Edits to a minibinder against a PRC-barrel domain protein

The target was a PRC-barrel domain-containing protein from Pseudomonadota.

Target sequence: MVMASFASVAPANAESLQHSVFMRGQIVDMRDDIATVCIGSADGARIGQVLDVARVVPVTIPAKSGPAFRRKDVGHVRIDSIVDTHFARATVIGGEAKVHDIVELRRE

Starting binder sequence: QSELERLLEEAKKIFGGIEIFANYDPKKNTTELSFEGEIDGVLYMATETFKSKEDFLNDEEKQVEILRKFLKLVRQ

Structure prediction before any mutation:
């Protein structure tokens, strides 16, 4: 049996996933309006980047069908300095930010 | 069409698309990958831990496994 000329493209979705994966970190410390975030140079952090600050809160659902959370966009921070490969300092430039909030880097 | 491609298309129909976030854990020196989507303001998440983002990107079997876990949250 001759194999059909099935020109199966290599999984383009693996390359699409590369463009769909964004680094995210947690705010681990706040001093005044300066956040220390667990995103550093190895994670793609660069000075001047603006990150969204999100807070994930549970919601009450009478019947469980899986995790029930709400994402609340609470603020924005700008990276002002790189501390090391996995940490940076960022200043709150809008809204609010608290320890345990999530910051998201959408570009690599 | 691969299994991964089929699952991603299903996720697109349900959520309009998904986002994948990578969280580095400095205590464990590992990376947690999170597949996330929203329906009517409700956030659905499925996570798995890897040594790195690259380990995830090179492991299609795990990509499929996480995506199946994620889609089970909404009863496909």
């Amino acid at each position: 049996m001759v194999m059909a000329s099935f020109a199966s493209v290599a999984p383009a979705n693996a390359e699409s996933l590369q463009h769909s994966v964004f680094m995210r970190g947690q705010i681990v410390d706040m001093r005044d309006d300066i956040a220390t975030v667990c995103i550093g140079s190895a994670d793609g952090a660069r000075i001047g980047q603006v990150l969204d600050v999100a807070r994930v809160v549970p919601v009450t659902i009478p019947a469980k069908s899986g995790p029930a959370f709400r994402r609340k966009d609470v603020g924005h921070v700008r990276i002002d300095s790189i501390v090391d490969t996995h940490f940076a300092r960022a200043t709150v430039i809008g809204g609010e930010a608290k320890v345990h909030d999530i910051v998201e880097l959408r570009r690599e | 069409q691969s299994e991964l491609e089929r699952l991603l298309e299903e996720a697109k129909k349900i959520f309009g698309g998904i986002e994948i976030f990578a969280n580095y854990d400095p205590k464990k020196n590992t990376t947690e990958l999170s597949f996330e989507g929203e329906i009517d303001g409700v956030l659905y998440m499925a996570t798995e831990t890897f040594k790195s983002k690259e380990d995830f990107l090179n492991d299609e079997e795990k990509q499929v496994e996480i995506l199946r876990k994620f889609l089970k949250l909404v009863r496909q």

All structures and changes in binding described here were computed, and none was measured in the lab.

The first candidate carried Ser34→Phe, in the binder's second strand, and the modelled interaction got stronger. The serine had only grazed target Arg24, and the phenylalanine only grazed target Gln26, so direct contact explained little. The pose shifted, however. Binder Glu19 came to rest against target Arg24, binder Ile20 lost its backbone pairing with target Phe22, and binder Phe21 traded target Phe22 and Glu104 for Gly25. The larger ring may have helped by reseating the binder's first strand. This became the working design.

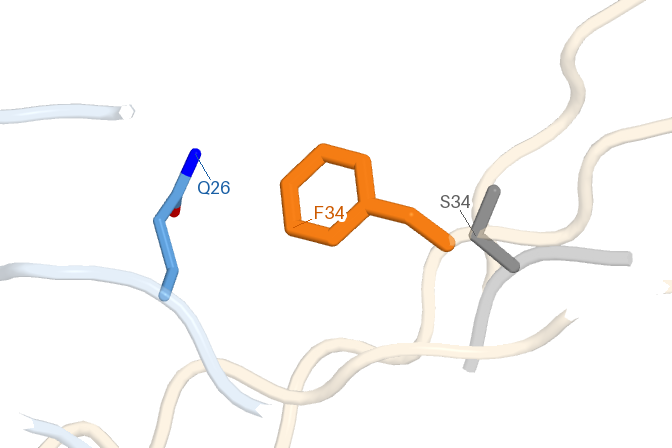
Ser34→Phe near target Gln26, with the old binder laid onto the new pose, the old side chain in gray, the new one in orange and target residues in blue. In every panel, a dashed line is a polar contact in that particular model; the text follows the consensus of the predictions, so the two can differ.

With Lys53→Ile, in the second helix, the binder was predicted to bind more weakly. The lysine had lain against target Val21 and Phe22, hydrogen-bonded to the Val21 backbone and formed a salt bridge with target Asp43. Isoleucine offers hydrocarbon but neither polar interaction, which may be why the variant could not be placed reliably.

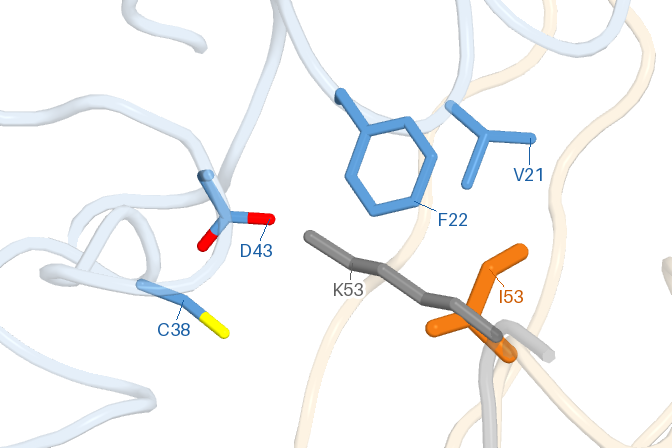
Lys53→Ile laid onto the earlier pose, beside target Val21, Phe22 and Asp43.

Glu19→Asp, in the first strand, left the prediction about level. The shorter acid kept the contact and salt bridge with target Arg24 and added a bridge to target Arg71, while binder Pro26 lost touch with target Phe87. Either acid seemed to suit these arginines, and the working design kept its glutamate.

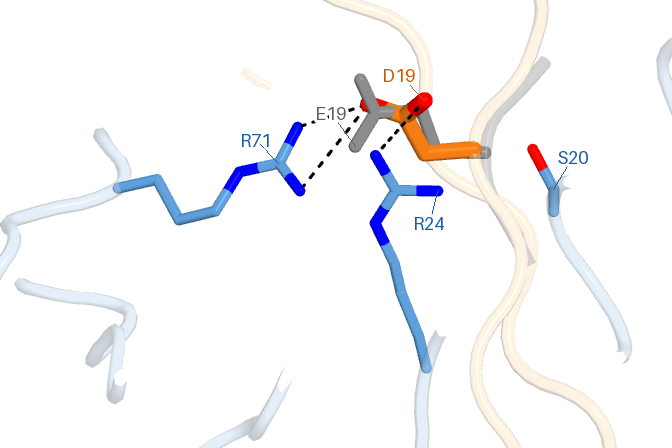
Glu19→Asp with target Ser20, Arg24 and Arg71.

The next candidate combined Thr47→Tyr, in the third strand, with Lys53→Ile, and it scored below the working design. Its placement was uncertain. Binder Thr47 had made no consistent target contact, and removing the lysine had already been a setback alone, so the tyrosine evidently offered no rescue.

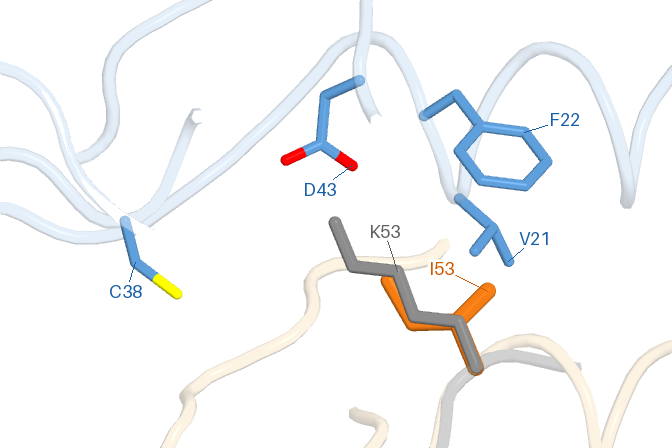
Lys53→Ile from the double edit, laid onto the earlier pose near target Val21, Phe22 and Asp43.

Glu5→Gln, in the first helix, made no real difference to the computed binding. The glutamate had brushed target Pro11 and Asn13, and the glutamine brushed only Asn13. Charge seemed to matter little at this fringe, and the edit was not kept.

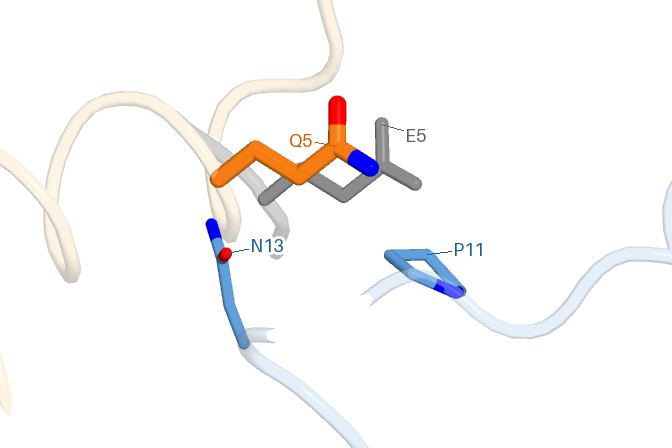
Glu5→Gln beside target Pro11 and Asn13.

Glu9→Asn, in the first helix, together with Tyr24→Leu, in the first strand, came out far behind in the prediction. No dependable pose emerged. Binder Glu9 had only skimmed target Asn13, whereas binder Tyr24 had rested against target His86 and Phe87. Losing a flat ring beside two other rings was the likelier cause, though the edits were not separated.

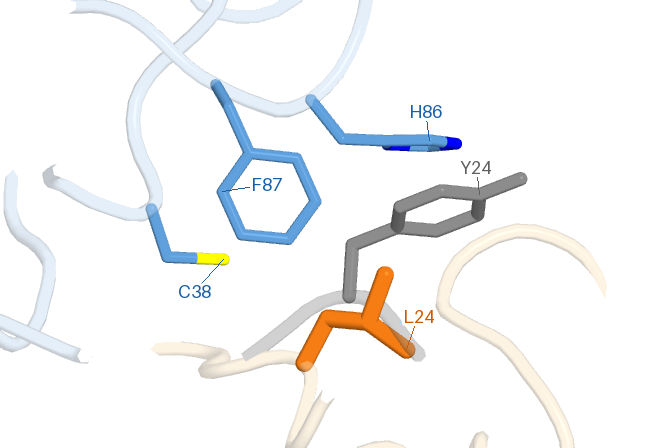
Tyr24→Leu with target Cys38, His86 and Phe87.

Pairing Tyr24→Leu with Phe34→Leu was computed to be strongly unfavorable, and the binder's position was again in doubt. This removed both the ring beside target His86 and Phe87 and the one near target Gln26 that had helped earlier. Leucine preserves hydrophobic character but not aromatic shape, and either loss could have contributed.

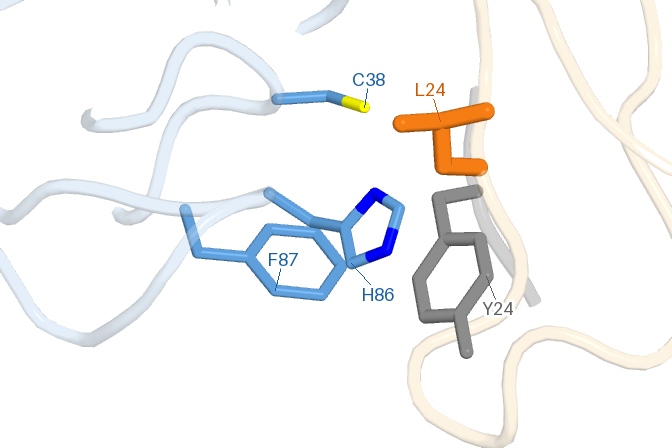
Tyr24→Leu laid onto the earlier pose, near target Cys38, His86 and Phe87.

Lys53→Val weakened the modelled interaction and left no trustworthy pose. Like isoleucine, valine is branched and uncharged, and can bond with neither target Asp43 nor the target Val21 backbone through its side chain. The matching results suggested that this site wanted the lysine's reach and charged tip.

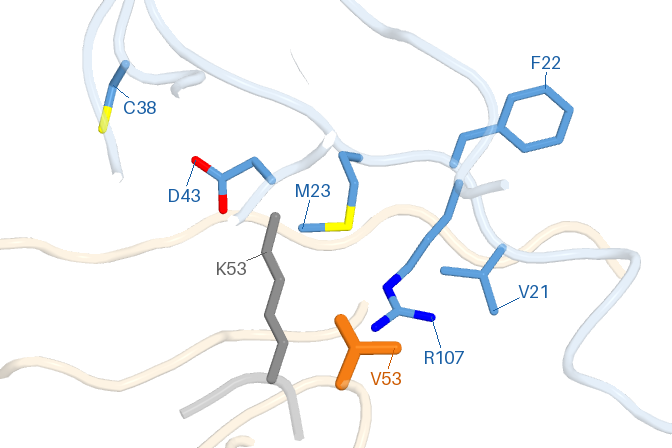
Lys53→Val with target Val21, Phe22, Asp43 and Arg107.

A candidate with Tyr24→Trp and, in the third helix, Ile66→Ala scored far below the working design. It found no settled placement. Tryptophan is aromatic but might have been too bulky beside target His86 and Phe87. Binder Ile66 had no regular target contact, yet trimming it could have loosened the binder's own fold, so the blame could not be assigned.

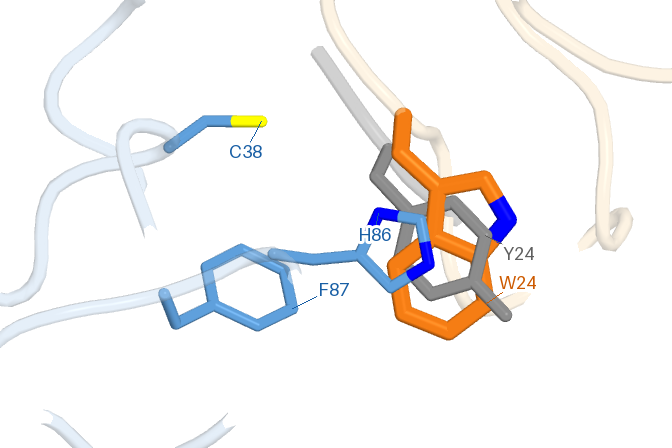
Tyr24→Trp laid onto the earlier pose, beside target Cys38, His86 and Phe87.

Glu36→Ala and Glu38→Arg, both in the second strand, gave a binder predicted to bind more weakly, with an uncertain pose. Binder Glu36 had formed a salt bridge with target Arg71, while binder Glu38 had no lasting partner. Removing two acids and adding a positive charge plausibly suited this arginine-rich surface poorly.

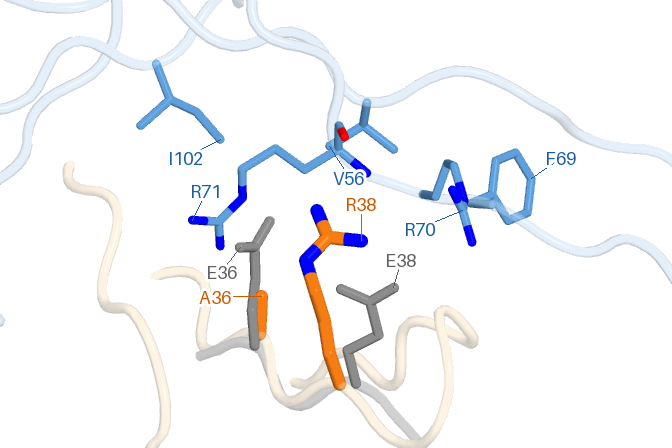
Glu36→Ala and Glu38→Arg laid onto the earlier pose, near target Phe69, Arg70 and Arg71.

When Leu43→Gln, in the third strand, accompanied Lys53→Tyr, the modelled interaction got much weaker. The variant could not be docked with confidence. Binder Leu43 had nestled against target Val56 and Phe69, pairing backbones with the latter. Glutamine brought a polar group to that hydrophobic patch, and tyrosine gave up the salt bridge to target Asp43, so both were plausible liabilities.

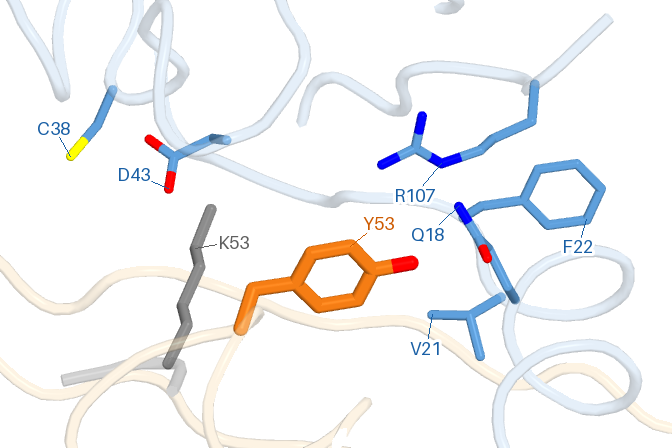
Lys53→Tyr with target Val21, Phe22 and Asp43.

Leu8→Lys, in the first helix, and Met45→Pro, in the third strand, together fell far behind in the prediction, without a reliable pose. Binder Leu8 had covered target Asn13, Ala14 and Leu17, and binder Met45 had touched target Val56. Lysine put a charge at a largely nonpolar contact, and proline, lacking a backbone amide hydrogen, tends to disrupt strands. Either might have been enough.

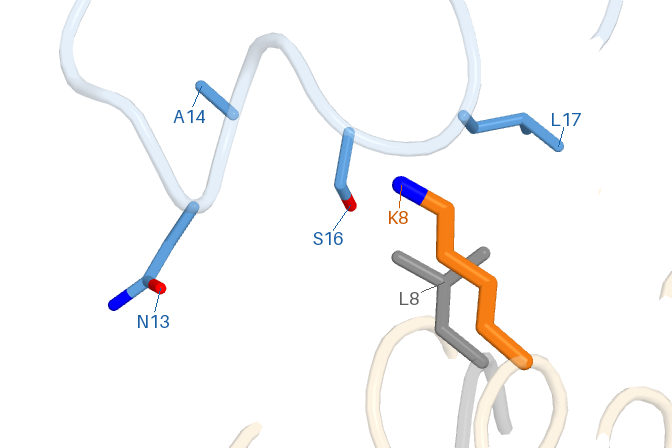
Leu8→Lys beside target Asn13, Ala14 and Leu17.

After Ile20→Leu, in the first strand, predicted binding was essentially unchanged. Both side chains sat against target Leu17, Ser20 and Val21, and the backbone hydrogen bond to Ser20 survived. The site apparently accepted either shape of a medium hydrophobic residue. The isoleucine stayed.

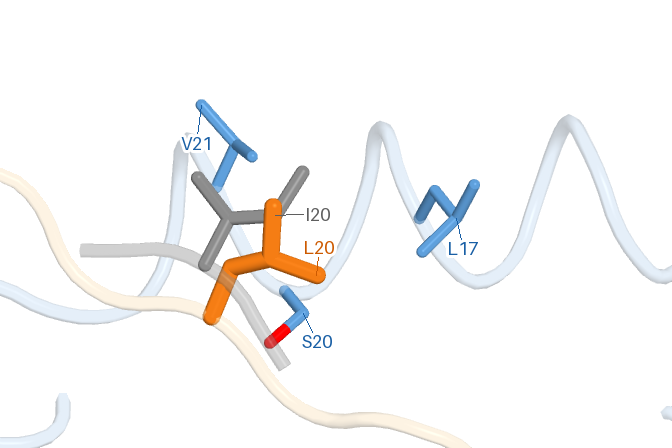
Ile20→Leu with target Leu17, Ser20 and Val21.

Phe21→Leu with Tyr24→Ser, both in the first strand, was computed to be very unfavorable, and no clear binding arrangement remained. Binder Phe21 had spread across target Arg24, Gly25, Gln26 and Ile102, and binder Tyr24 had met target His86 and Phe87. Smaller side chains probably left both surfaces poorly covered, though their separate costs were unknown.

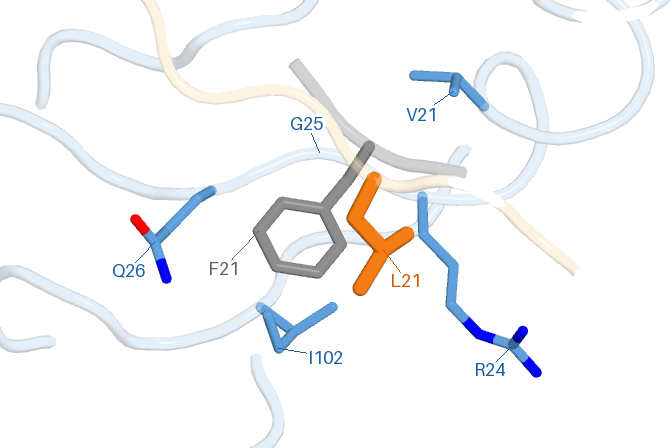
Phe21→Leu with target Arg24, Gly25, Gln26 and Ile102.

Leu8→Tyr plus Asn23→Tyr, in the first helix and first strand, scored below the working design. Binder Tyr8 kept target Leu17, exchanged Asn13 and Ala14 for Ser16, and hydrogen-bonded to Ser20. Binder Tyr23 lay against target Arg24 and Gly25 but lacked the asparagine's hydrogen bond to Gln26. The pose shifted, and binder Ile20 swapped its bond to target Ser20 for backbone pairing with Phe22. The bulky rings seemed to make new contacts at the expense of a better seating.

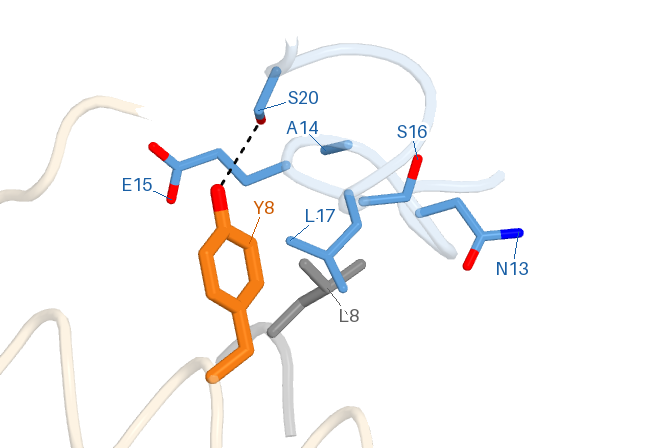
Leu8→Tyr among target Asn13, Ser16, Leu17 and Ser20.

With Glu36→Ala and, in the second helix, Leu57→Thr, the binder was predicted to bind much more weakly, and its pose was doubtful. Alanine could not keep the salt bridge to target Arg71. Binder Leu57 had leaned on target Gln18 and Phe22, which a smaller, more polar threonine would probably cover less well. Neither edit was tried alone.

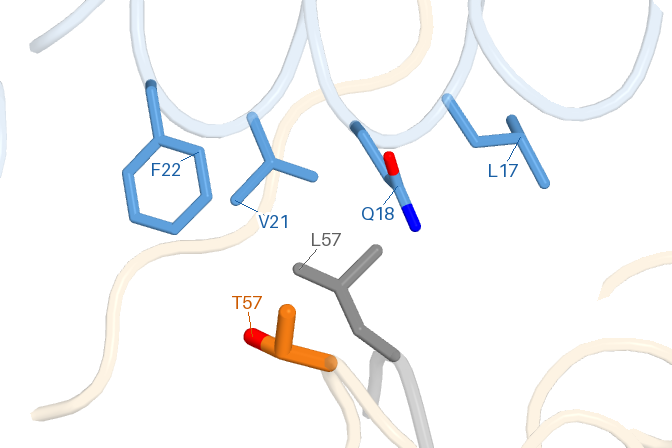
Leu57→Thr laid onto the earlier pose, near target Leu17, Gln18, Val21 and Phe22.

Val42→Ile, in the third strand, with Phe70→Leu, in the third helix, made the modelled interaction much stronger. The valine had only grazed target Ile61 and Phe69, while isoleucine, one carbon larger, settled against Ile61. Binder position 70 made no consistent target contact before or after, so any effect there was presumably through the fold. Elsewhere, binder Ile18 gained a backbone hydrogen bond to target Ser20 and binder Leu33 reached target Val21, though binder Ile20 lost target Leu17. The credit belonged to the pair, and both edits entered the working design.

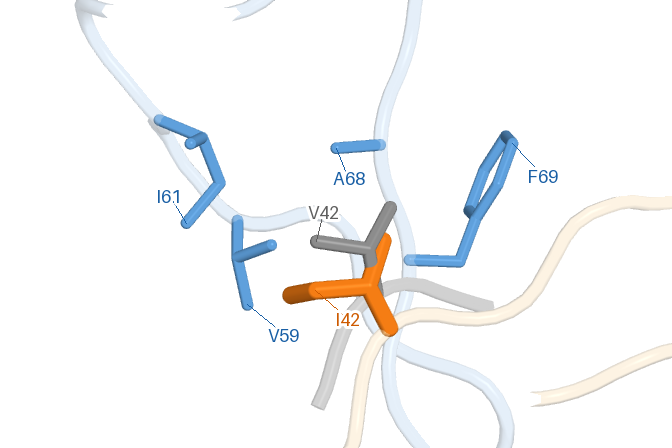
Val42→Ile near target Val59, Ile61 and Phe69, with the old binder laid onto the new pose.

Thr47→Tyr and Lys53→Ile, applied to this new working design, came out far behind in the prediction. Binder position 47 still found no steady partner. Binder Ile53 touched target Met23 and Arg107 in place of the lysine's partners Val21, Phe22 and Asp43. The pose shifted, and binder Ile18 lost its bond to target Ser20, consistent with the lysine helping to hold the binder in position.

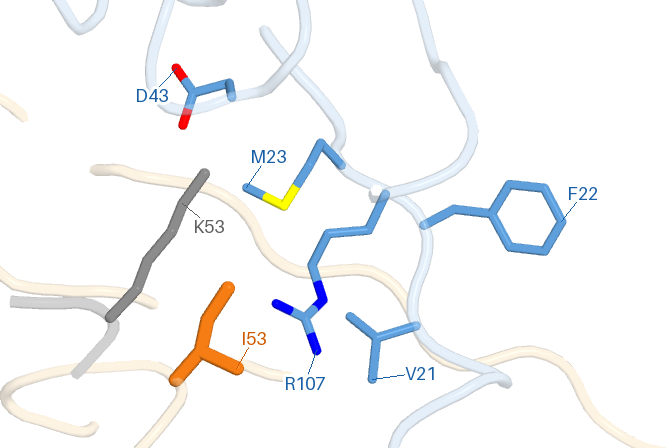
Lys53→Ile with target Val21, Phe22, Met23, Asp43 and Arg107.

Ile66→Leu, in the third helix, scored far below the working design. Neither side chain contacted the target consistently, so direct contacts did not explain the drop. Binder Ile18 lost its bond to target Ser20 and binder Phe21 lost target Gln26, hinting at an effect passed through the fold. The edit was dropped.

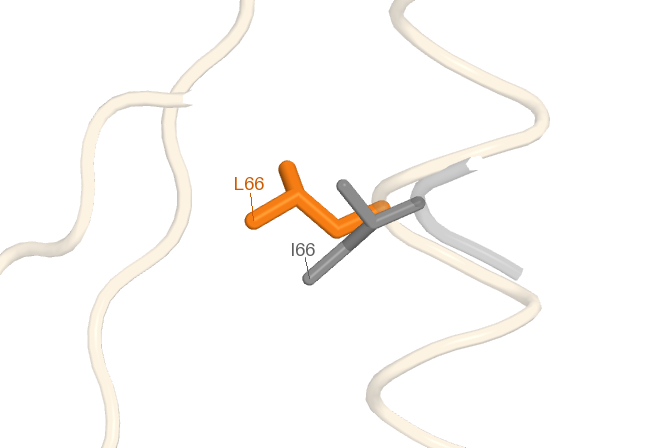
Ile66→Leu, with no target residue close enough to be drawn.

The best design overall carried Ser34→Phe, Val42→Ile and Phe70→Leu. It was predicted to bind much more tightly than the starting binder, with a confidently modelled interface.

Final binder sequence: QSELERLLEEAKKIFGGIEIFANYDPKKNTTELFFEGEIDGILYMATETFKSKEDFLNDEEKQVEILRKLLKLVRQ

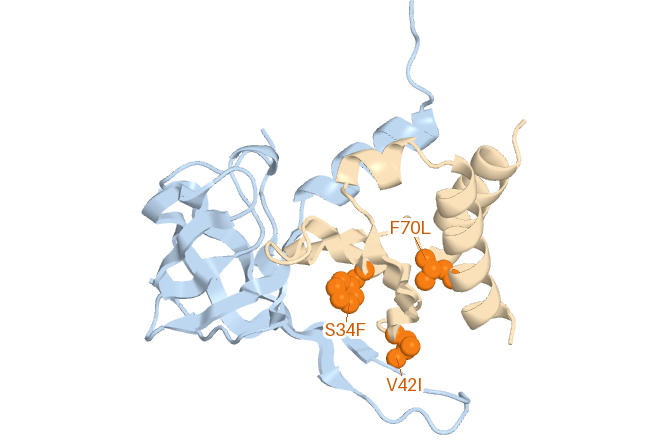
The final complex, with the target in pale blue, the binder in pale orange and the side chains that differ from the start as orange spheres.

For this target, the predictions favored a binder strand pairing through Ala22 with the target backbone at Arg24 and Gln26, with a medium hydrophobic residue at binder position 20 against target Val21. They favored keeping binder Phe21 over target Arg24, Gln26 and Ile102, binder Asn23 bonded to target Gln26, and binder Tyr24 against target His86 and Phe87. Hydrophobic binder residues covered two further patches: Leu8, Phe56 and Leu57 met the target's Leu17 and Val21 region, and Ile42, Leu43 and Met45 met its Ile61, Val56 and Phe69. Among charges, the predictions favored binder Lys53 facing target Asp43, and acids at binder positions 19 and 36 facing target Arg24 and Arg71. Much of this rested on paired edits or modelled contacts alone, and the case for Lys53 was the most direct.

The predictions disfavored uncharged replacements for binder Lys53, along with combinations that replaced the first strand's rings, removed binder Glu36, or put polar residues or proline at the hydrophobic patches. They also favored keeping binder Phe34 and Ile66, a reminder that residues with little or no target contact could still change the modelled fit.